# Side-chain swaps in a nanobody against Chlorobaculum ferredoxin

The target is a 4Fe-4S ferredoxin from Chlorobaculum.

Target sequence: MNDKNQRRKRRLTVPRAEIAWYPVIDAELCNSCLSCYNYCPKDVFASAKAEEGLRRRPKMEVANPYRCIVLCSACEQECAAGAISFPSPEEFEQFVEYLD

Starting nanobody, numbered sequentially along the chain: QVQLQESGGGLVQAGGSLRLSCTTSGLTDDDYKMSWFRQAPGEEREFVGAINWDTGRTDYADSVKGRFTISRDNAKNTFYLQMNSLKTEDTAVYYCAAIDFGNPYYPENYDYWGQGTQVTVSS

Predicted structure:
Amino acid sequence: MNDKNQRRKRRLTVPRAEIAWYPVIDAELCNSCLSCYNYCPKDVFASAKAEEGLRRRPKMEVANPYRCIVLCSACEQECAAGAISFPSPEEFEQFVEYLD
Amino acid sequence: QVQLQESGGGLVQAGGSLRLSCTTSGLTDDDYKMSWFRQAPGEEREFVGAINWDTGRTDYADSVKGRFTISRDNAKNTFYLQMNSLKTEDTAVYYCAAIDFGNPYYPENYDYWGQGTQVTVSS
Repeated sequence: MNDKNQRRKRRLTVPRAEIAWYPVIDAELCNSCLSCYNYCPKDVFASAKAEEGLRRRPKMEVANPYRCIVLCSACEQECAAGAISFPSPEEFEQFVEYLD
Repeated sequence: QVQLQESGGGLVQAGGSLRLSCTTSGLTDDDYKMSWFRQAPGEEREFVGAINWDTGRTDYADSVKGRFTISRDNAKNTFYLQMNSLKTEDTAVYYCAAIDFGNPYYPENYDYWGQGTQVTVSS
């Protein structure tokens, strides 16, 4: 499910790097399925490089947190393990000004 | 309106090279994955590779890794598929497609498609 209908024109009121909006991955729950990596077009996620000889893939990590679109949480539903969480959106609405 | 237009297909001998282009219009955000698919007669549409518009990250099907390269020219709103060391099994209609969120390997997830360009590799 895409959020295409929810893309209103907007701007950030401060630089992106000053806004702590990004997913958090619970490493205890993550099963390394790559769904979030494949789903997100912004390259927020990466898999840690597998070491030679390991039987499991390393856990997913949030490699590029500031590429995450502020107030976007679409990937949360794509994580079947429930390992992805986001901050409360109410605390971040102050950083977004809608232009319509 | 989003529109995708492929070009650059043709006839080439095995071992040769071709470059396909996908010209885009109407993509106003940088939140898209641009992908190439191909379909040979009697077969299902097969993922070839993808590039994330914003970041330039590429992913490829195992069958083309090391031979095909996807690149972009944002100033021209164009993506390319450079095909080297072509084999007869690369013969197919090649399609450009675009998706924002979703697994890029599945053609049913894509919102926008070009019309296709024929690539024929002769032995």

All structures and binding outcomes here come from computation, not experiment.

## The CDR loops and target residues 37–43

The first mutant combines N52→D and R57→Y in CDR2, and predicted binding is greatly reduced. In the parent sequence, N52 hydrogen-bonds to the target's D43, while R57 forms a salt bridge with D43 and rests against the target's Y37. The mutant has no reliable pose, plausibly because it puts a negative charge beside D43 while removing a positive one.

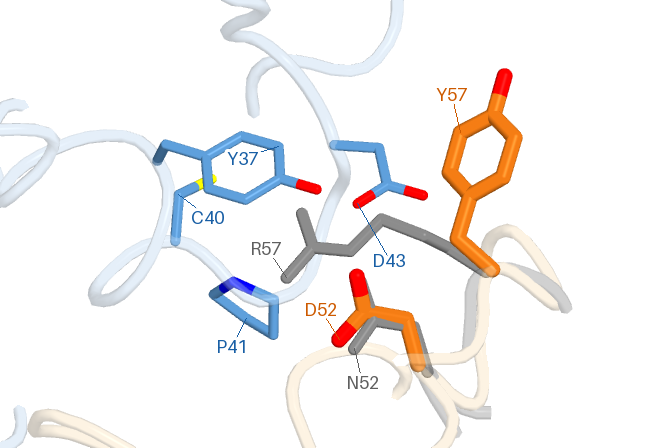
N52→D and R57→Y overlaid on the parent's pose near target Y37, P41 and D43, with old side chains gray, new ones orange and target residues blue. Here and below, any dashes link polar atoms that lie close in one sampled model; the text counts only contacts that most of the models share.

F101→L in CDR3 brings a large predicted loss. F101 lies against the target's Y39, C40, P41 and C72, and with leucine the model finds no dependable placement. This patch seems to need a broad aromatic ring more than hydrophobicity alone.

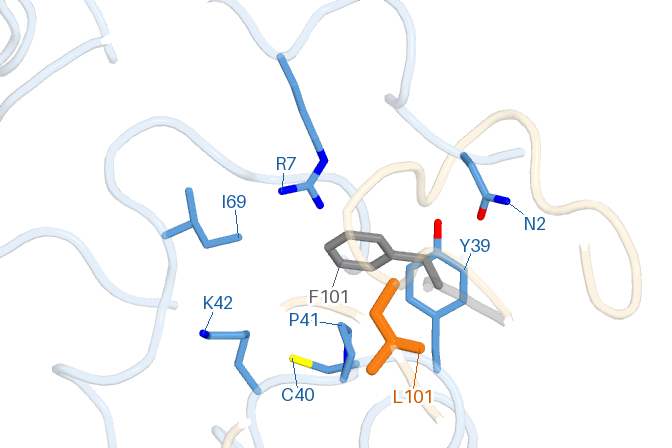
F101→L overlaid on the parent's pose near target Y39, C40 and P41.

Pairing D31→E in CDR1 with T55→A in CDR2 is expected to reduce affinity. D31 forms a salt bridge with the target's K42, and T55 hydrogen-bonds to the target's D43 and touches its R67. Glutamate lengthens the acid and alanine removes the hydroxyl, but the pose is too uncertain to show which matters.

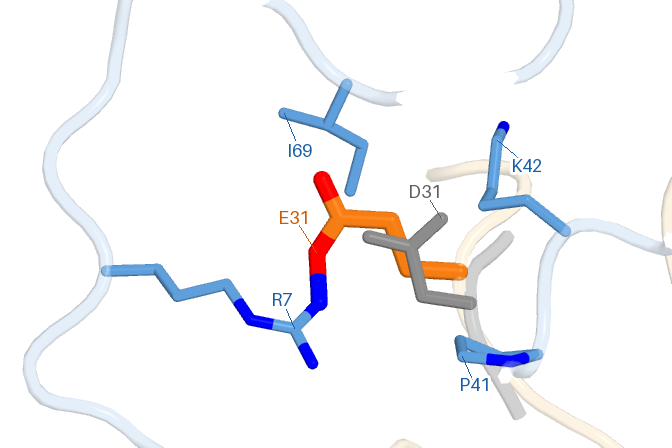
D31→E beside target P41, K42 and I69.

With D31→K and the CDR3 swap D100→E, predicted binding is weaker. K31 gives up the salt bridge with the target's K42 and bonds to the backbone of target Q6 instead. E100 forms a salt bridge with the target's R7, which D100 only grazes, while binder T55 loses contact with target R67. A lysine next to K42 may cost more than the new bridge returns.

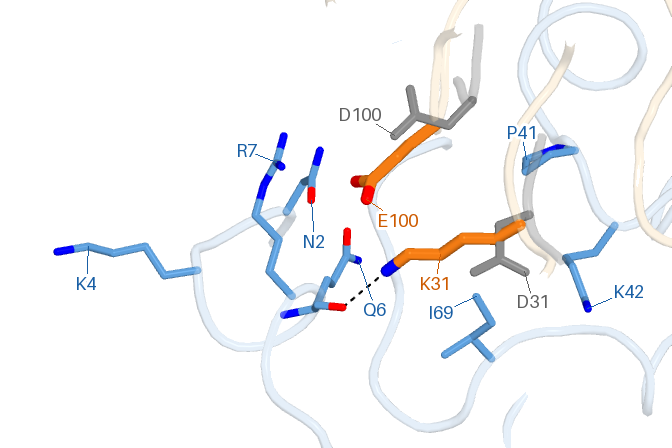
D31→K and D100→E among target Q6, R7 and K42.

The CDR3 mutant P104→L plus N109→Y is far inferior by the score. P104 sits against the target's N38, whereas N109 has no lasting target contact. No trustworthy pose emerges, and the two swaps cannot be judged separately.

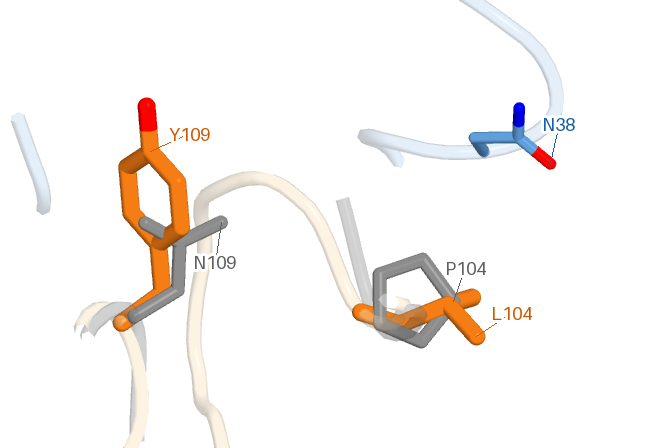
P104→L and N109→Y overlaid on the parent's pose near target N38.

After D59→L in CDR2, predicted binding is much weaker and the pose is unresolved. D59 only brushes the target's Y37, so its contacts do not explain a loss of this size.

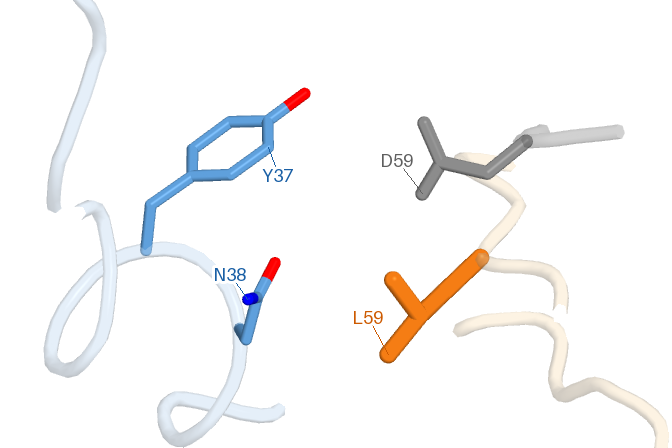
D59→L near target Y37 and N38.

T55→Q is expected to reduce affinity sharply, and it leaves no convincing pose. Glutamine can still form hydrogen bonds, but it may be too long for the place threonine occupies against the target's D43 and R67.

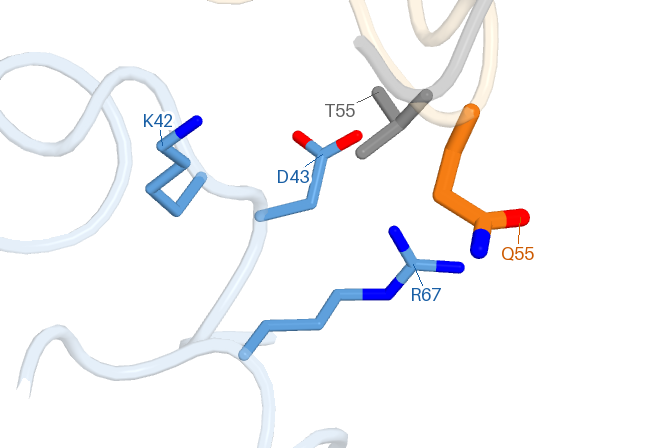
T55→Q beside target K42, D43 and R67.

## The interface around target R7, N38 and K42

Combining D31→N, D100→S and the CDR3 swap D111→K gives a predicted gain. N31 stays against the target's K42, with a hydrogen bond replacing the salt bridge. S100 hydrogen-bonds to the target's R7, while K111 gives up a salt bridge with target K4 and finds no stable partner. Neutral polar groups seem able to serve these basic residues, though no single swap can take the credit. This mutant becomes the parent sequence.

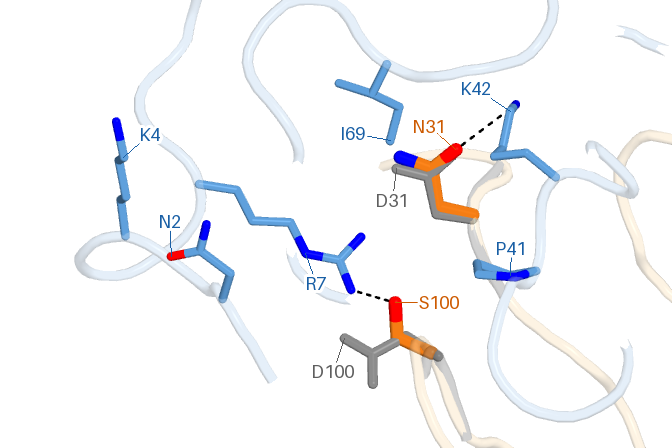
D31→N and D100→S with target R7, P41 and K42.

With P104→L alone, predicted binding is reduced. Leucine keeps the contact with the target's N38 and adds a backbone hydrogen bond to it. Elsewhere, despite some new contacts, binder K33 loses its bonds to the backbone of target N38 and Y39, and binder T55 leaves target R67. Proline's rigidity may help hold the loops in register.

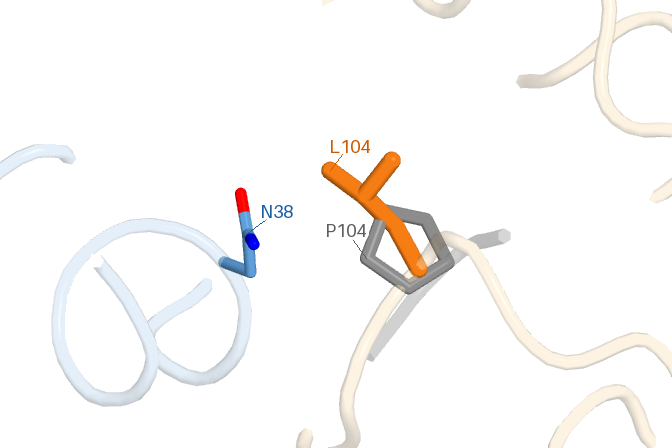
P104→L beside target N38.

A mutant carrying D54→N in CDR2 with F101→M and G102→K in CDR3 shows a large predicted loss and no reliable pose. It removes D54's salt bridge with the target's K42 and the aromatic ring at 101. It also adds a long side chain where G102 pairs with the backbone of target Y39. Any of these could be responsible.

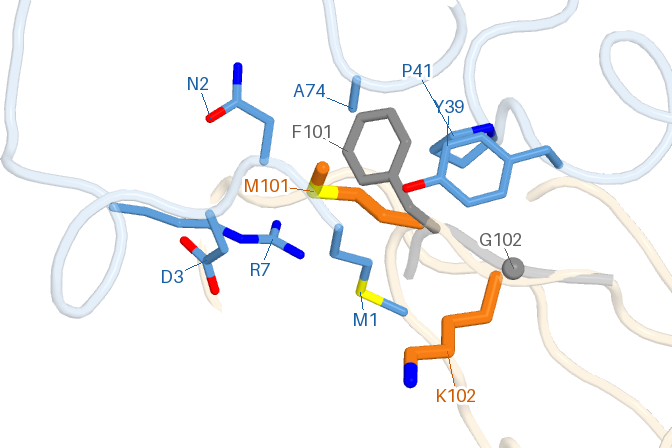
F101→M and G102→K overlaid on the parent's pose near target R7, Y39 and P41.

## CDR2, its neighboring loops and target D43

N52→R is far inferior to the parent sequence by the score. In this parent, N52 only skims the target's C40, P41 and D43. The arginine mutant cannot be placed with confidence, so contacts offer no explanation.

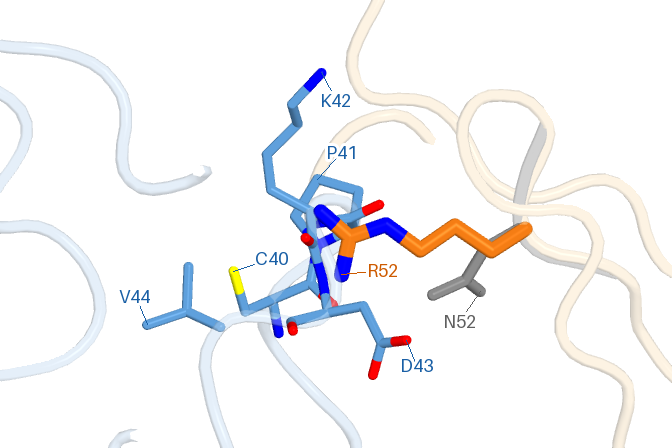
N52→R overlaid on the parent's pose near target C40, P41 and D43.

With T55→S and S100→D, predicted binding is improved. T55 touches the target's D43 and R67 in this parent, whereas S55 both touches and hydrogen-bonds to D43. The restored D100 turns a hydrogen bond with target R7 into a salt bridge. Binder N31, Y32 and D54 also gain packing against target I69, R7 and K42, respectively. The smaller hydroxyl side chain and the charge pair may both contribute, and both pass into the new parent sequence.

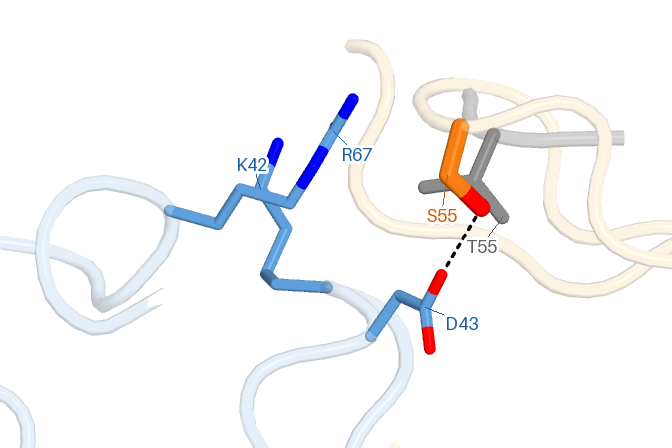
T55→S beside target K42, D43 and R67.

D30→Y in CDR1 together with G102→P is expected to reduce affinity greatly, and no clear pose remains. Tyrosine cannot keep D30's salt bridge with the target's K42. Proline lacks a backbone NH and restricts the chain, which could disrupt G102's pairing with target Y39.

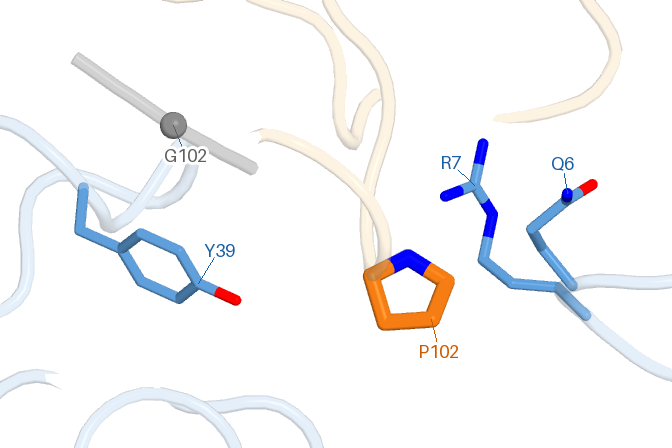
G102→P overlaid on the parent's pose near target Q6, R7 and Y39.

Predicted binding falls steeply with D54→R and S55→A. D54 forms salt bridges with the target's K42 and R67, so arginine would face like charges, and alanine cannot make S55's hydrogen bond to target D43. Without a dependable pose, both explanations remain inferences.

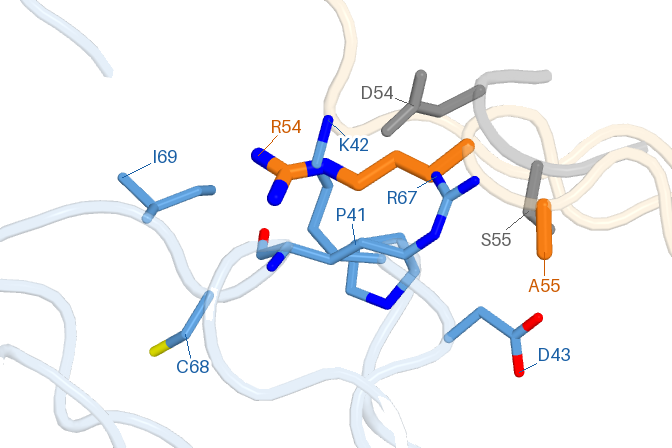
D54→R and S55→A overlaid on the parent's pose near target K42, D43 and R67.

The mutant with Y32→A, R57→V and Y105→V, a swap in each CDR, gives a large predicted loss and an uncertain pose. Y32 packs and hydrogen-bonds with the target's R7, R57 engages target Y37 and D43, and Y105 just reaches target N38. Short nonpolar side chains probably lack the reach and polar groups to replace them.

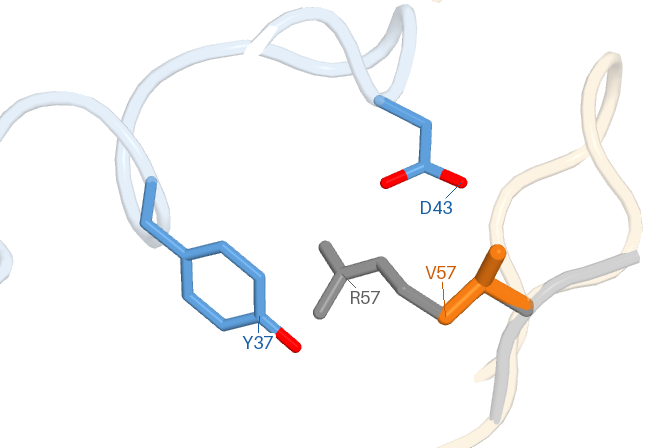
R57→V overlaid on the parent's pose near target Y37 and D43.

## CDR3 and CDR2 along target N38–D43

P104→L on the current parent sequence leaves predicted binding weaker. Leucine trades proline's packing against the target's N38 for a backbone hydrogen bond. Binder D59 and Y105 gain contacts, but binder D54, F101 and N103 lose packing against target K42, A74 and N38, respectively.

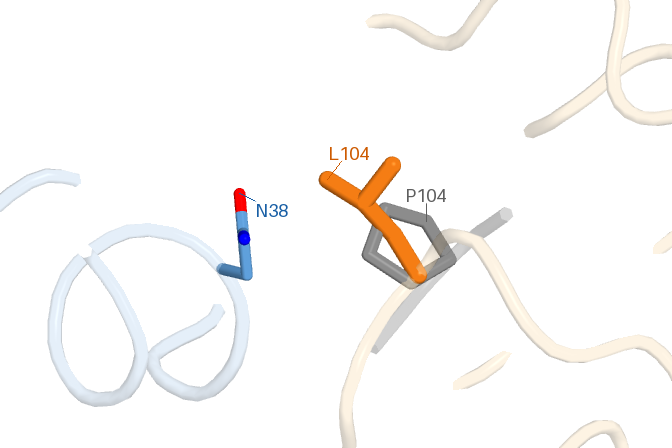
P104→L next to target N38.

P104→H is inferior by the score. Histidine touches the target's N38 and hydrogen-bonds to its backbone, yet binder N31, D54 and F101 lose packing against target I69, K42 and A74. As with leucine, added local bonding comes with losses elsewhere, which suggests that proline matters for loop shape.

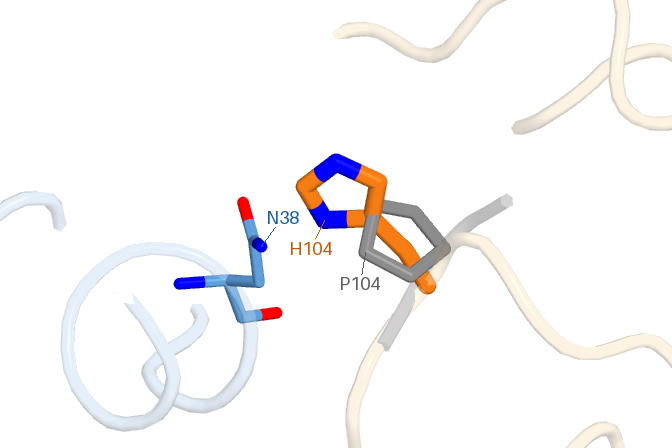
P104→H next to target N38.

For D30→E with F101→M, predicted binding is greatly reduced. E30 keeps the charge but loses the salt bridge with the target's K42. M101 still meets target Y39, P41 and C72 but no longer reaches A74, and binder S55 and N103 lose packing too. Both swaps are chemically mild, so exact length and shape seem to matter.

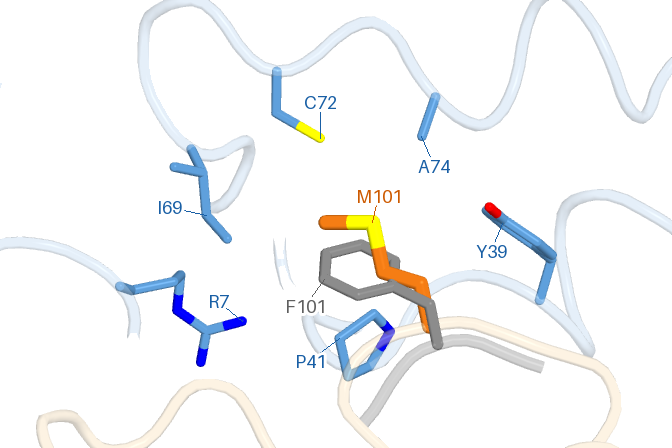
F101→M among target Y39, P41, C72 and A74.

N52→R on the current parent sequence is expected to enhance affinity. N52 bonds to the backbone of target P41, whereas R52 bonds to the backbone of target Y37, C40 and K42 and lies against Y37 and D43. Arginine's several hydrogen-bond donors suit such a cluster of backbone oxygens. Binder K33 gains a bond to the backbone of target C40, although binder D54 loses its bridge to target K42 and R57 its hydrogen bond to Y37.

The same swap gave a large predicted loss when the binder had T55 and S100. Serine at 55 may leave room for arginine, or D100 may steady the pose. This mutant becomes the parent sequence.

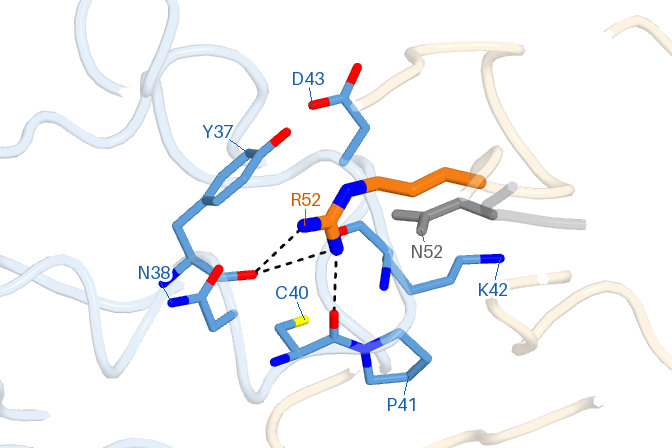
N52→R with target Y37, C40, K42 and D43.

## What this target wants from a binder

The best design overall carries D31→N, N52→R, T55→S and D111→K, with position 100 back at aspartate. Its predicted binding is far stronger than that of the starting nanobody, and its interface is modelled with confidence.

Final sequence: QVQLQESGGGLVQAGGSLRLSCTTSGLTDDNYKMSWFRQAPGEEREFVGAIRWDSGRTDYADSVKGRFTISRDNAKNTFYLQMNSLKTEDTAVYYCAAIDFGNPYYPENYKYWGQGTQVTVSS

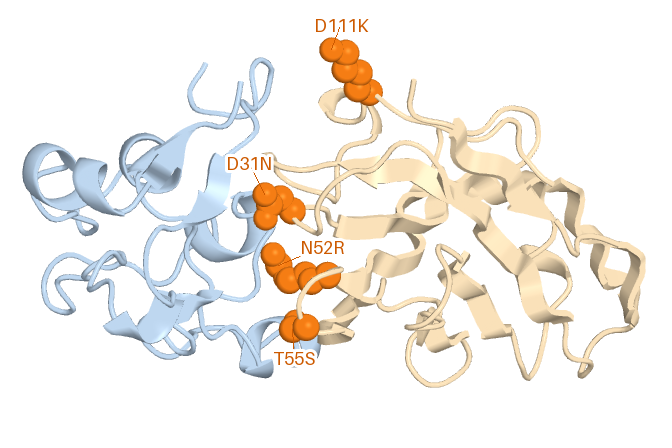
The final complex, with the target pale blue, the binder pale orange and side chains that differ from the start as orange spheres.

The predictions favor a binder that grips the target's backbone from Y37 to K42 through K33, G102 and R52, with that arginine favored only alongside S55 and D100. They favor phenylalanine at binder position 101, covering target Y39, P41, C72 and A74, and proline at 104 against target N38.

Around this core, the favored side chains complement the target's charges. Target R7 meets binder D29, D100 and Y32, and target K42 meets D30 and the neutral N31. Target R67 pairs with binder D54, while target D43 takes a small hydroxyl at 55 and arginine at 57. Binder D59 hydrogen-bonds to target Y37.

Single swaps argue against leucine at 59 or 101, glutamine at 55, and leucine or histidine at 104. Combined swaps suggest, less firmly, avoiding like charges across the interface, longer acids at 30 and 31, and replacement of G102 or R57. A swap rejected in one parent sequence may still be worth retesting once other positions change.